Researcher: The target is a sulfurtransferase from Gammaproteobacteria: MLTADPLRRDSEGYLFDPEQWSETVAEAMAREADLTLSDDHWNVLRFMRRHLASEGVAPDVRHVVDFLVAQGELDKKRAKEHLFKLFPYGYMQQACKIAGFQRPRAWSTG

The starting nanobody, numbered sequentially along its chain, is: QVQLVESGGGSVQAGGSLRLSCAASGSTSGIINMGWYRQAPGKQRELVAAIYSSGFKDYADFVKGRFTISRDNAKNTVYLQMNSLKPEDTAVYYCKANLYSRDDPDGTEPYWGQGTQVTVSS

In silico complex, binder last:
């Protein structure tokens, strides 16, 4: 175990251990999808990591939308549009993966 | 500390064009977005357009297609190109910058310019 690190990511590309995450890892994962992380991306990703650290569970898309509404002057509709433009392949498939979360057990949004 | 200086306001006939500029100076690192709000007499201040560091542009429904926001990152300057102006666009236009808060990682700190008058005659 300690001398081997055989598979750090599952077959879908999610980290097995969220504690192995770093901002450098996030940049590498984003580059696989040809995504360069802007300050707007980092705003969301850092919120997601803070939420995990403070609440003990990963935020869902509604938590992130509420954060953007509260932080900025976007209404809920515009916050959803903003988030989609940042992660066009989806919150679960893209944002959660880059944020270093484990694959969700109930994978139903697709 | 960020200071915002607007320019480019004035009077035009309906159907005309104006280009507003907002130059940011001071500690400009950490700007989340910059944009334009307007306030006509007796009305609440309302969003016109904003541009985010990602390049995401947010336009109010009433200005879509007529106004274009853009940014010159080298000058820390945001522009609002206003075409097909209507008398109802008459207002004071304010530049706003939102920065990440130093005290609350989830929060923001807004900075406002002094405003520039736009008057559209029928």
């Amino acid at each position: 175990m300690l001398t081997a690190d055989p598979l750090r990511r599952d077959s879908e590309g999610y980290l097995f251990d969220p504690e192995q995450w770093s901002e450098t890892v996030a940049e590498a994962m984003a580059r696989e999808a040809d995504l360069t992380l802007s300050d707007d991306h980092w705003n969301v990703l850092r919120f997601m990591r803070r939420h995990l650290a403070s609440e003990g569970v990963a935020p869902d898309v509604r938590h992130v939308v509420d954060f953007l509404v509260a932080q900025g002057e976007l209404d809920k509709k515009r916050a959803k549009e903003h988030l989609f433009k940042l992660f066009p392949y989806g919150y679960m498939q893209q944002a959660c993966k880059i944020a270093g979360f484990q694959r969700p057990r109930a994978w139903s949004t697709g | 500390q960020v200071q915002l200086v607007e320019s480019g306001g004035g009077s035009v006939q309906a159907g005309g064009s104006l280009r507003l500029s907002c130059a940011a100076s001071g500690s400009t690192s950490g700007i989340i977005n910059m944009g334009w709000y307007r306030q006509a007499p007796g009305k609440q201040r309302e969003l016109v357009a904003a541009i985010y560091s990602s390049g995401f542009k947010d336009y109010a429904d009433f200005v879509k297609g007529r106004f274009t926001i853009s940014r010159d990152n080298a000058k820390n300057t945001v522009y609002l190109q206003m075409n097909s102006l209507k008398p109802e666009d008459t207002a004071v236009y304010y530049c706003k910058a939102n920065l990440y808060s130093r005290d609350d990682p989830d929060g923001t700190e807004p900075y406002w310019g002094q405003g520039t008058q736009v008057t559209v005659s029928s």

Modeller: Every structure and binding outcome here is predicted by computation, not measured.

Researcher: Would one anticipate the binder's asparagine 98 to arginine mutation to weaken binding?

Modeller: No, much better binding is anticipated, making this candidate the current lead. Asn98, in CDR3, has no lasting contact. Arginine forms a salt bridge with the target's Glu73 and a hydrogen bond to its Gln71 backbone, so length and positive charge probably suit this acidic loop. The binder's Ile32 also gains contacts, while its Tyr37 loses Glu73.

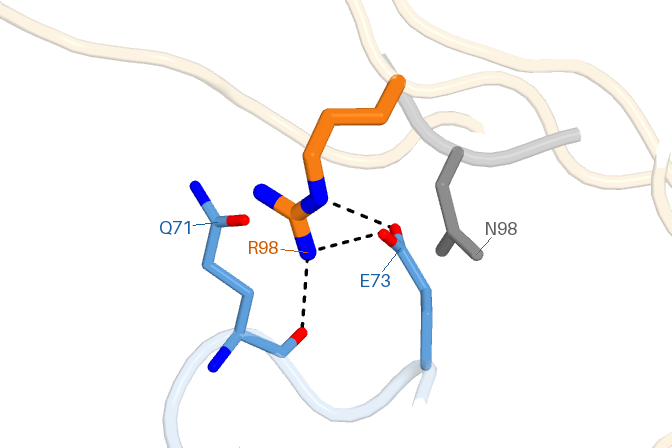
Asparagine 98 to arginine beside Gln71 and Glu73, with the old side chain gray, the new one orange and target residues blue. Here and below, any dashes link polar atoms that lie close in one sampled model; the text follows the consensus of the predictions, so the two can differ.

Researcher: How does glycine 30 to glutamate, in CDR1, affect the bound state?

Modeller: It is predicted to be greatly destabilised, and the lead stays. Gly30 only grazes the target's Asp39, and with glutamate no reliable complex emerges. Repulsion between the two acids may contribute.

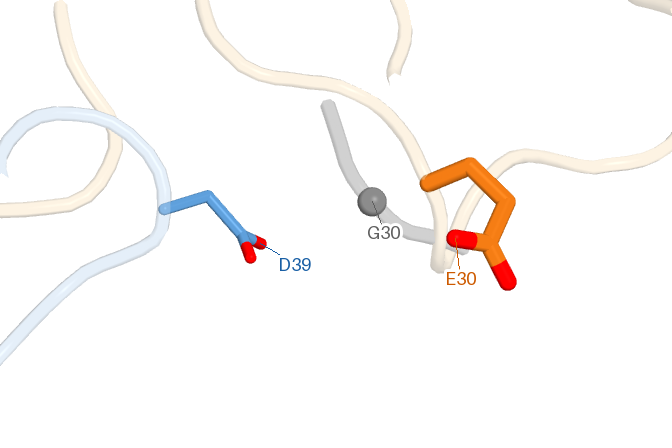
Glycine 30 to glutamate, overlaid on the earlier pose, near the target's Asp39.

Researcher: Does glycine 30 to arginine bind less well than the current lead?

Modeller: No, about equally well in the prediction, and it is not kept. Arginine gains a salt bridge to the target's Asp39 but sits near its positively charged Arg46, which may cancel the benefit.

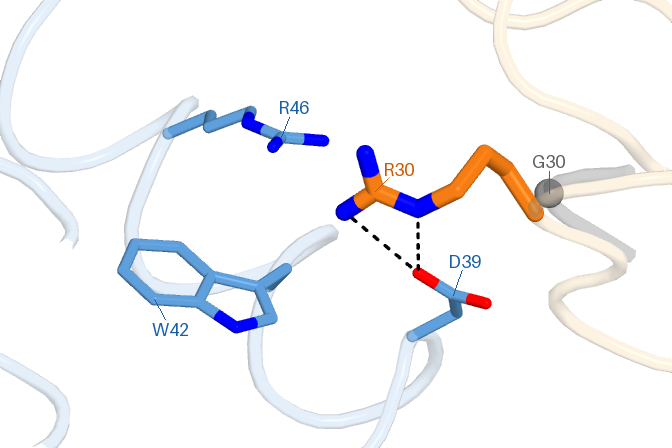
Glycine 30 to arginine with the target's Asp39, Trp42 and Arg46.

Researcher: Would phenylalanine 56 to leucine, in CDR2, be preferred over the lead?

Modeller: No, the lead is predicted to bind far better. Phe56 rests against the target's His82, Lys85 and Leu86, whereas the leucine candidate has no dependable placement. Being hydrophobic is apparently not enough here.

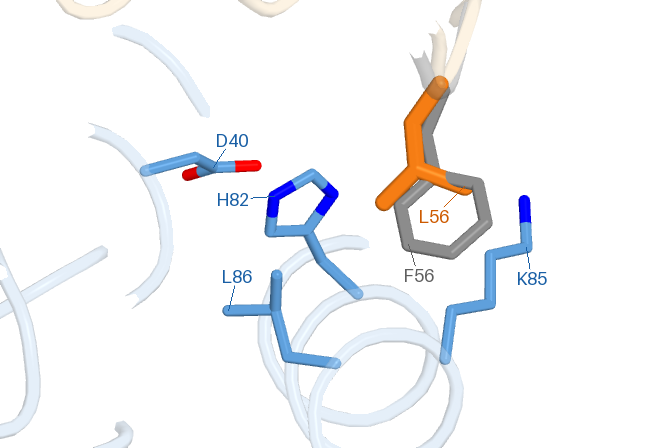
Phenylalanine 56 to leucine, overlaid on the earlier pose, with the target's Asp40, His82, Lys85 and Leu86.

Researcher: Would aspartate 58 to serine plus arginine 98 to serine bind more weakly or more strongly?

Modeller: More weakly, by prediction, so neither is kept. Asp58, in CDR2, loses its salt bridge to the target's Arg78, and Arg98 loses its bridge to Glu73. The short, neutral serines only brush the surface. Both losses could matter, but this candidate cannot separate them.

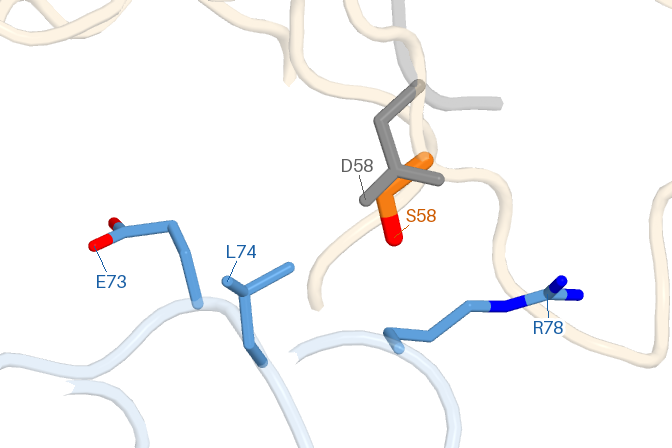
Aspartate 58 to serine with the target's Glu73, Leu74 and Arg78.

Researcher: Would one anticipate weaker binding from tyrosine 52 to proline?

Modeller: Yes, far weaker binding is anticipated, and the lead stands. This CDR2 tyrosine lies against the target's Asp40 and His82; with proline, no credible complex forms. Proline removes the aromatic surface and may also distort the loop.

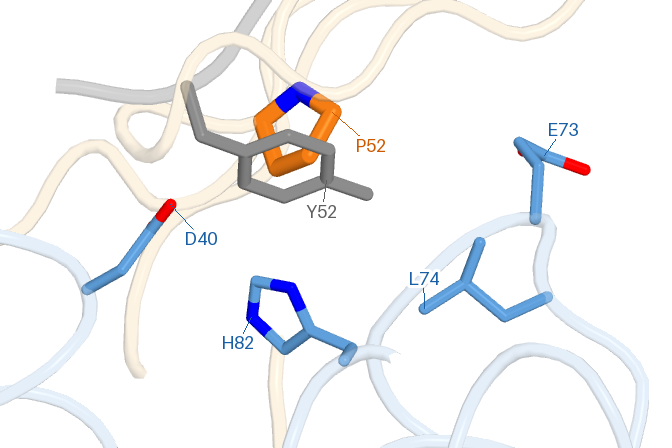
Tyrosine 52 to proline with the target's Asp40, Glu73, Leu74 and His82.

Researcher: What does glycine 30 to arginine, with phenylalanine 56 to glutamate, do to the bound state?

Modeller: It is strongly destabilised in the prediction, with no reliable placement, so both are dropped. Arg30 alone makes little difference, which points to Glu56. A charged carboxylate may be a poor replacement for the ring against the target's His82 and Leu86, despite Lys85 nearby.

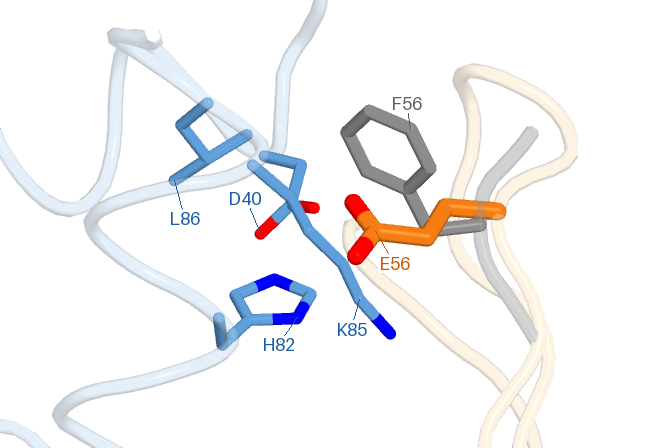
Phenylalanine 56 to glutamate, overlaid on the earlier pose, with the target's Asp40, His82, Lys85 and Leu86.

Researcher: Does tyrosine 59 to methionine bind less well than the lead?

Modeller: Yes, it is predicted to bind less well and is set aside. Tyr59, in CDR2, hydrogen-bonds through its backbone to the target's Arg78, which methionine hardly reaches. The binder's Ile32 and Asn33 lose contacts too, while other CDR2 residues gain some. The tyrosine may help position the backbone.

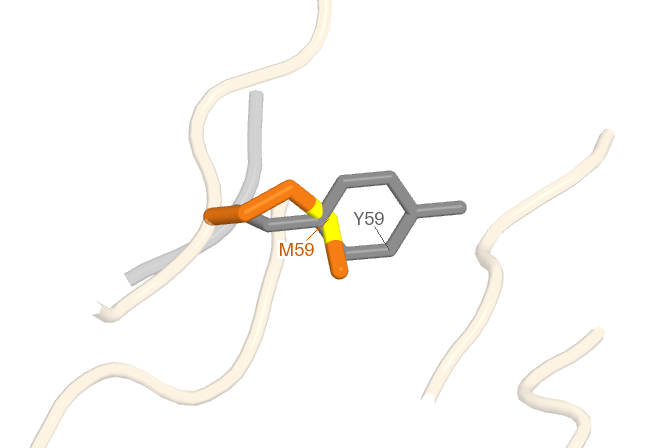
Tyrosine 59 to methionine, with no target residue close enough to draw.

Researcher: Would tyrosine 52 to phenylalanine plus proline 105 to glutamine be preferred?

Modeller: Yes, this candidate is predicted to bind better and becomes the lead. Phe52 retains the target's Asp40 and His82 and adds Leu74, which plausibly suits a more hydrophobic ring. Position 105, in CDR3, has no lasting contact before or after, but could influence loop shape, so neither mutation gets sole credit.

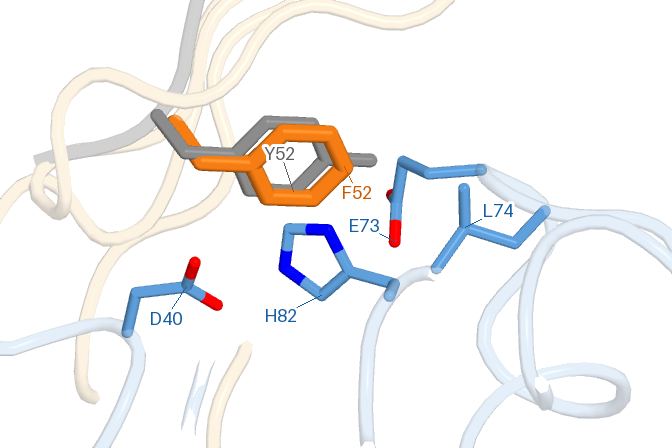
Tyrosine 52 to phenylalanine with the target's Asp40, Glu73, Leu74 and His82.

Researcher: Would tyrosine 100 to phenylalanine, in CDR3, bind more weakly or more strongly?

Modeller: More strongly, by prediction, and it takes over as lead. Tyr100 hydrogen-bonds to the target's Arg46 and the backbone of Asp39 and Asn43. Phenylalanine gives up those bonds but nestles against all three residues and Trp42. This helical patch seems to reward ring packing more than a hydroxyl.

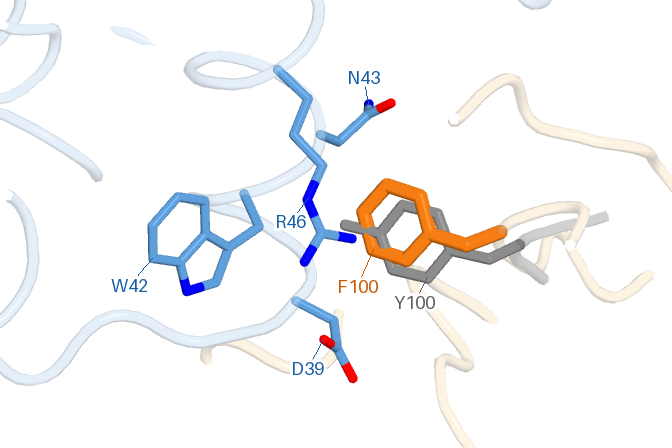
Tyrosine 100 to phenylalanine with the target's Asp39, Trp42, Asn43 and Arg46.

Researcher: Would one expect glycine 107 to tyrosine to weaken binding?

Modeller: Yes, much weaker binding is expected, so glycine stays. This CDR3 residue skims the target's Arg50, whereas tyrosine meets its Ala70. The binder's Asp106 trades a backbone hydrogen bond to Arg50 for a salt bridge and new packing, and its Thr108 loses a hydrogen bond to Gln71. The bulk probably rearranges the loop unfavorably.

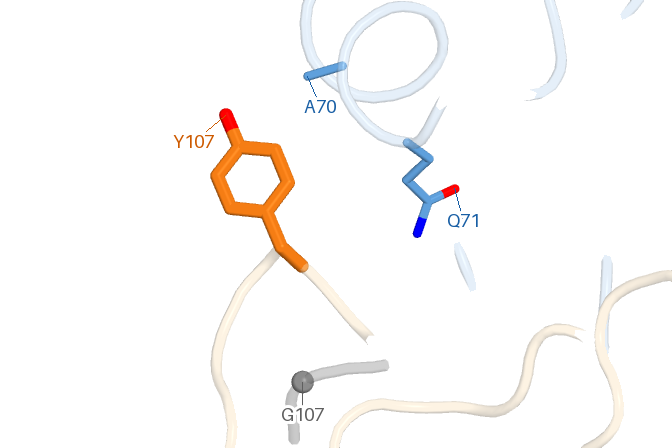
Glycine 107 to tyrosine, with the old binder overlaid on the new pose, near the target's Ala70 and Gln71.

Researcher: How would you characterise the impact of phenylalanine 52 to aspartate?

Modeller: The predicted bound state is severely destabilised, and the lead is unchanged. No convincing complex remains. Aspartate removes the ring that meets the target's Leu74 and His82, and would probably repel its Asp40.

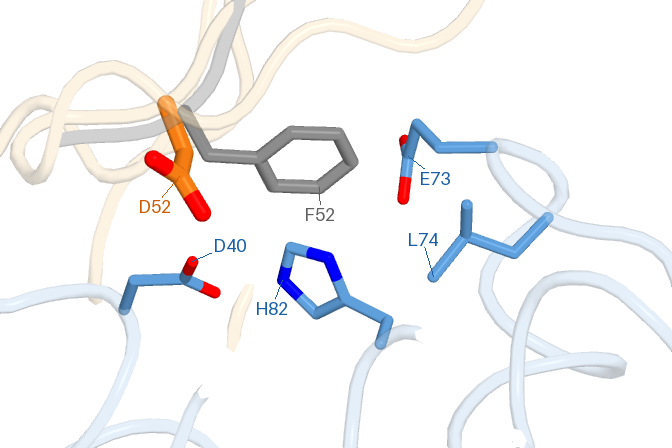
Phenylalanine 52 to aspartate, overlaid on the earlier pose, with the target's Asp40, Glu73, Leu74 and His82.

Researcher: Does glycine 30 to lysine bind less well than the lead?

Modeller: Yes, far less well in the prediction, so it is dropped. Lysine makes no lasting contact, even with the target's Asp39, and the binder's Phe56 loses Leu86. These small changes do not explain so large a fall.

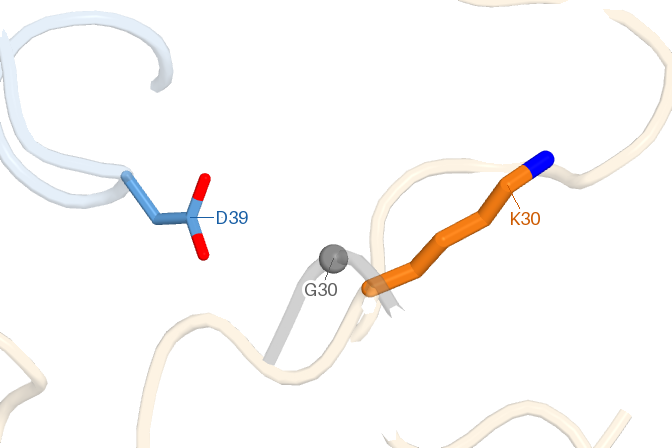
Glycine 30 to lysine near the target's Asp39.

Researcher: Would serine 54 to threonine, in CDR2, be preferred?

Modeller: No, the lead is expected to bind far better. Ser54 sits against the target's Asp40 and hydrogen-bonds to it. Threonine retains a hydroxyl yet yields no trustworthy placement, suggesting little room for its extra methyl.

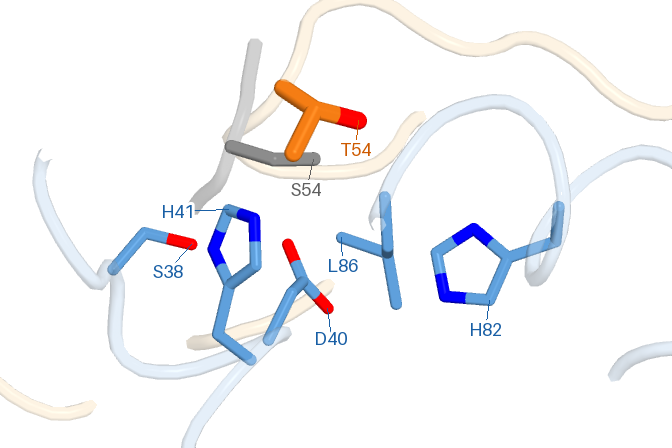
Serine 54 to threonine with the target's Ser38, Asp40, His41, His82 and Leu86.

Researcher: Would phenylalanine 56 to asparagine bind more weakly or more strongly?

Modeller: Neither; predicted binding is roughly equal, and Phe56 stays. Asparagine loses the target's Leu86 but still touches His82 and Lys85, and adds a hydrogen bond to His82 that may compensate. A ring is therefore not the only option.

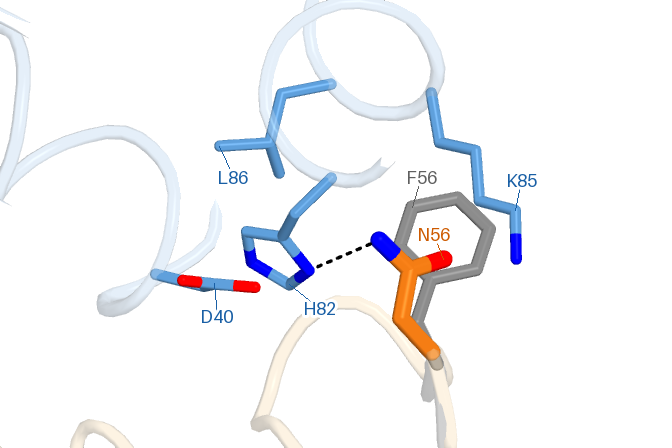
Phenylalanine 56 to asparagine with the target's Asp40, His82, Lys85 and Leu86.

Researcher: Would one anticipate weaker binding from serine 54 to glutamate with tyrosine 59 to phenylalanine?

Modeller: Yes, far weaker binding is anticipated, and neither is retained. Glu54 reaches the target's Ser38, His41 and Leu86, but bonds to Asp40 only through its backbone. Phe59 loses the hydrogen bond to the target's Arg78, and the binder's Asp61 loses its salt bridge there. CDR2 may be displaced, though either mutation could be responsible.

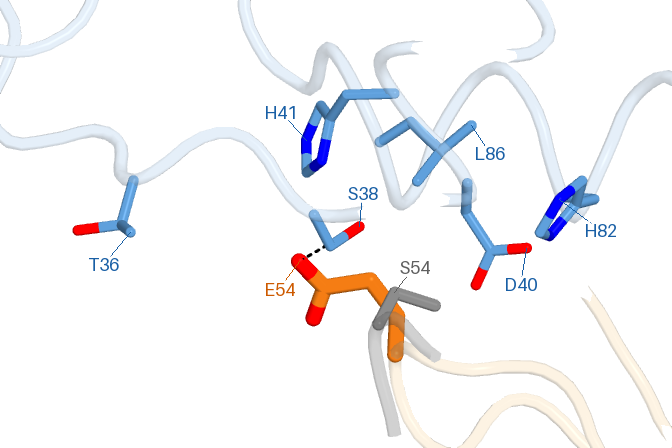
Serine 54 to glutamate with the target's Ser38, Asp40, His41, His82 and Leu86.

Researcher: What does asparagine 33 to aspartate, in CDR1, do to the bound state?

Modeller: It is predicted to be greatly destabilised, so asparagine stays. Asn33 lies against the target's Glu73, and the aspartate candidate finds no reliable placement. With the shape almost unchanged, charge repulsion is the likely cause.

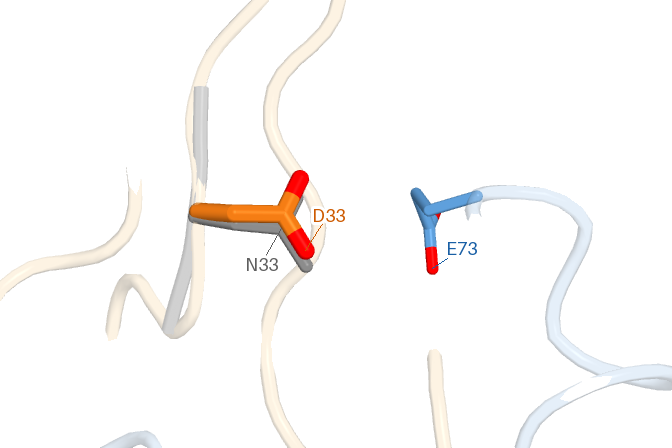
Asparagine 33 to aspartate, overlaid on the earlier pose, beside the target's Glu73.

Researcher: Which design is best overall?

Modeller: The current lead, carrying Phe52, Arg98, Phe100 and Gln105. It has a confidently modelled interface and is predicted to bind far better than the starting nanobody.

Its sequence is: QVQLVESGGGSVQAGGSLRLSCAASGSTSGIINMGWYRQAPGKQRELVAAIFSSGFKDYADFVKGRFTISRDNAKNTVYLQMNSLKPEDTAVYYCKARLFSRDDQDGTEPYWGQGTQVTVSS

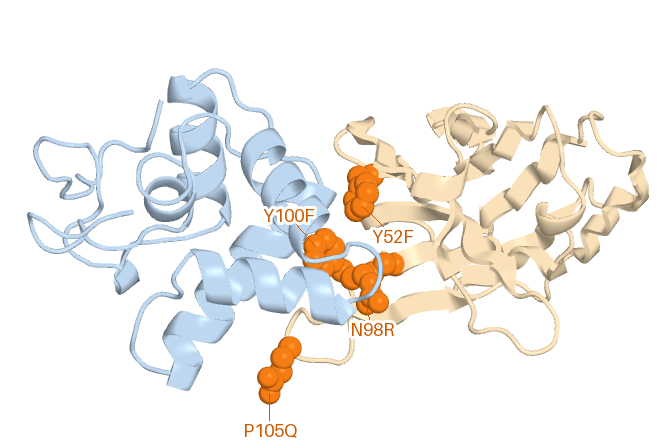
The final complex, with the target pale blue, the binder pale orange and side chains differing from the start as orange spheres.

Researcher: What does this target want from a binder?

Modeller: The predictions favor complementary charges: binder Arg98 and Lys96 at the target's Glu73, and binder Asp58 and Asp61 at its Arg78, supported by the Tyr59 backbone.

They also favor rings at binder positions 52, against the target's Asp40, Leu74 and His82, and 100, against its Asp39, Trp42, Asn43 and Arg46. Binder position 56 accepts phenylalanine or asparagine beside the target's His82, while a small serine at 54 suits its Asp40.

On the binder, they disfavor acids at 30, 33 and 52, all near target acids, along with lysine at 30, proline at 52, larger residues at 54, leucine or probably glutamate at 56, methionine at 59 and bulk at 107.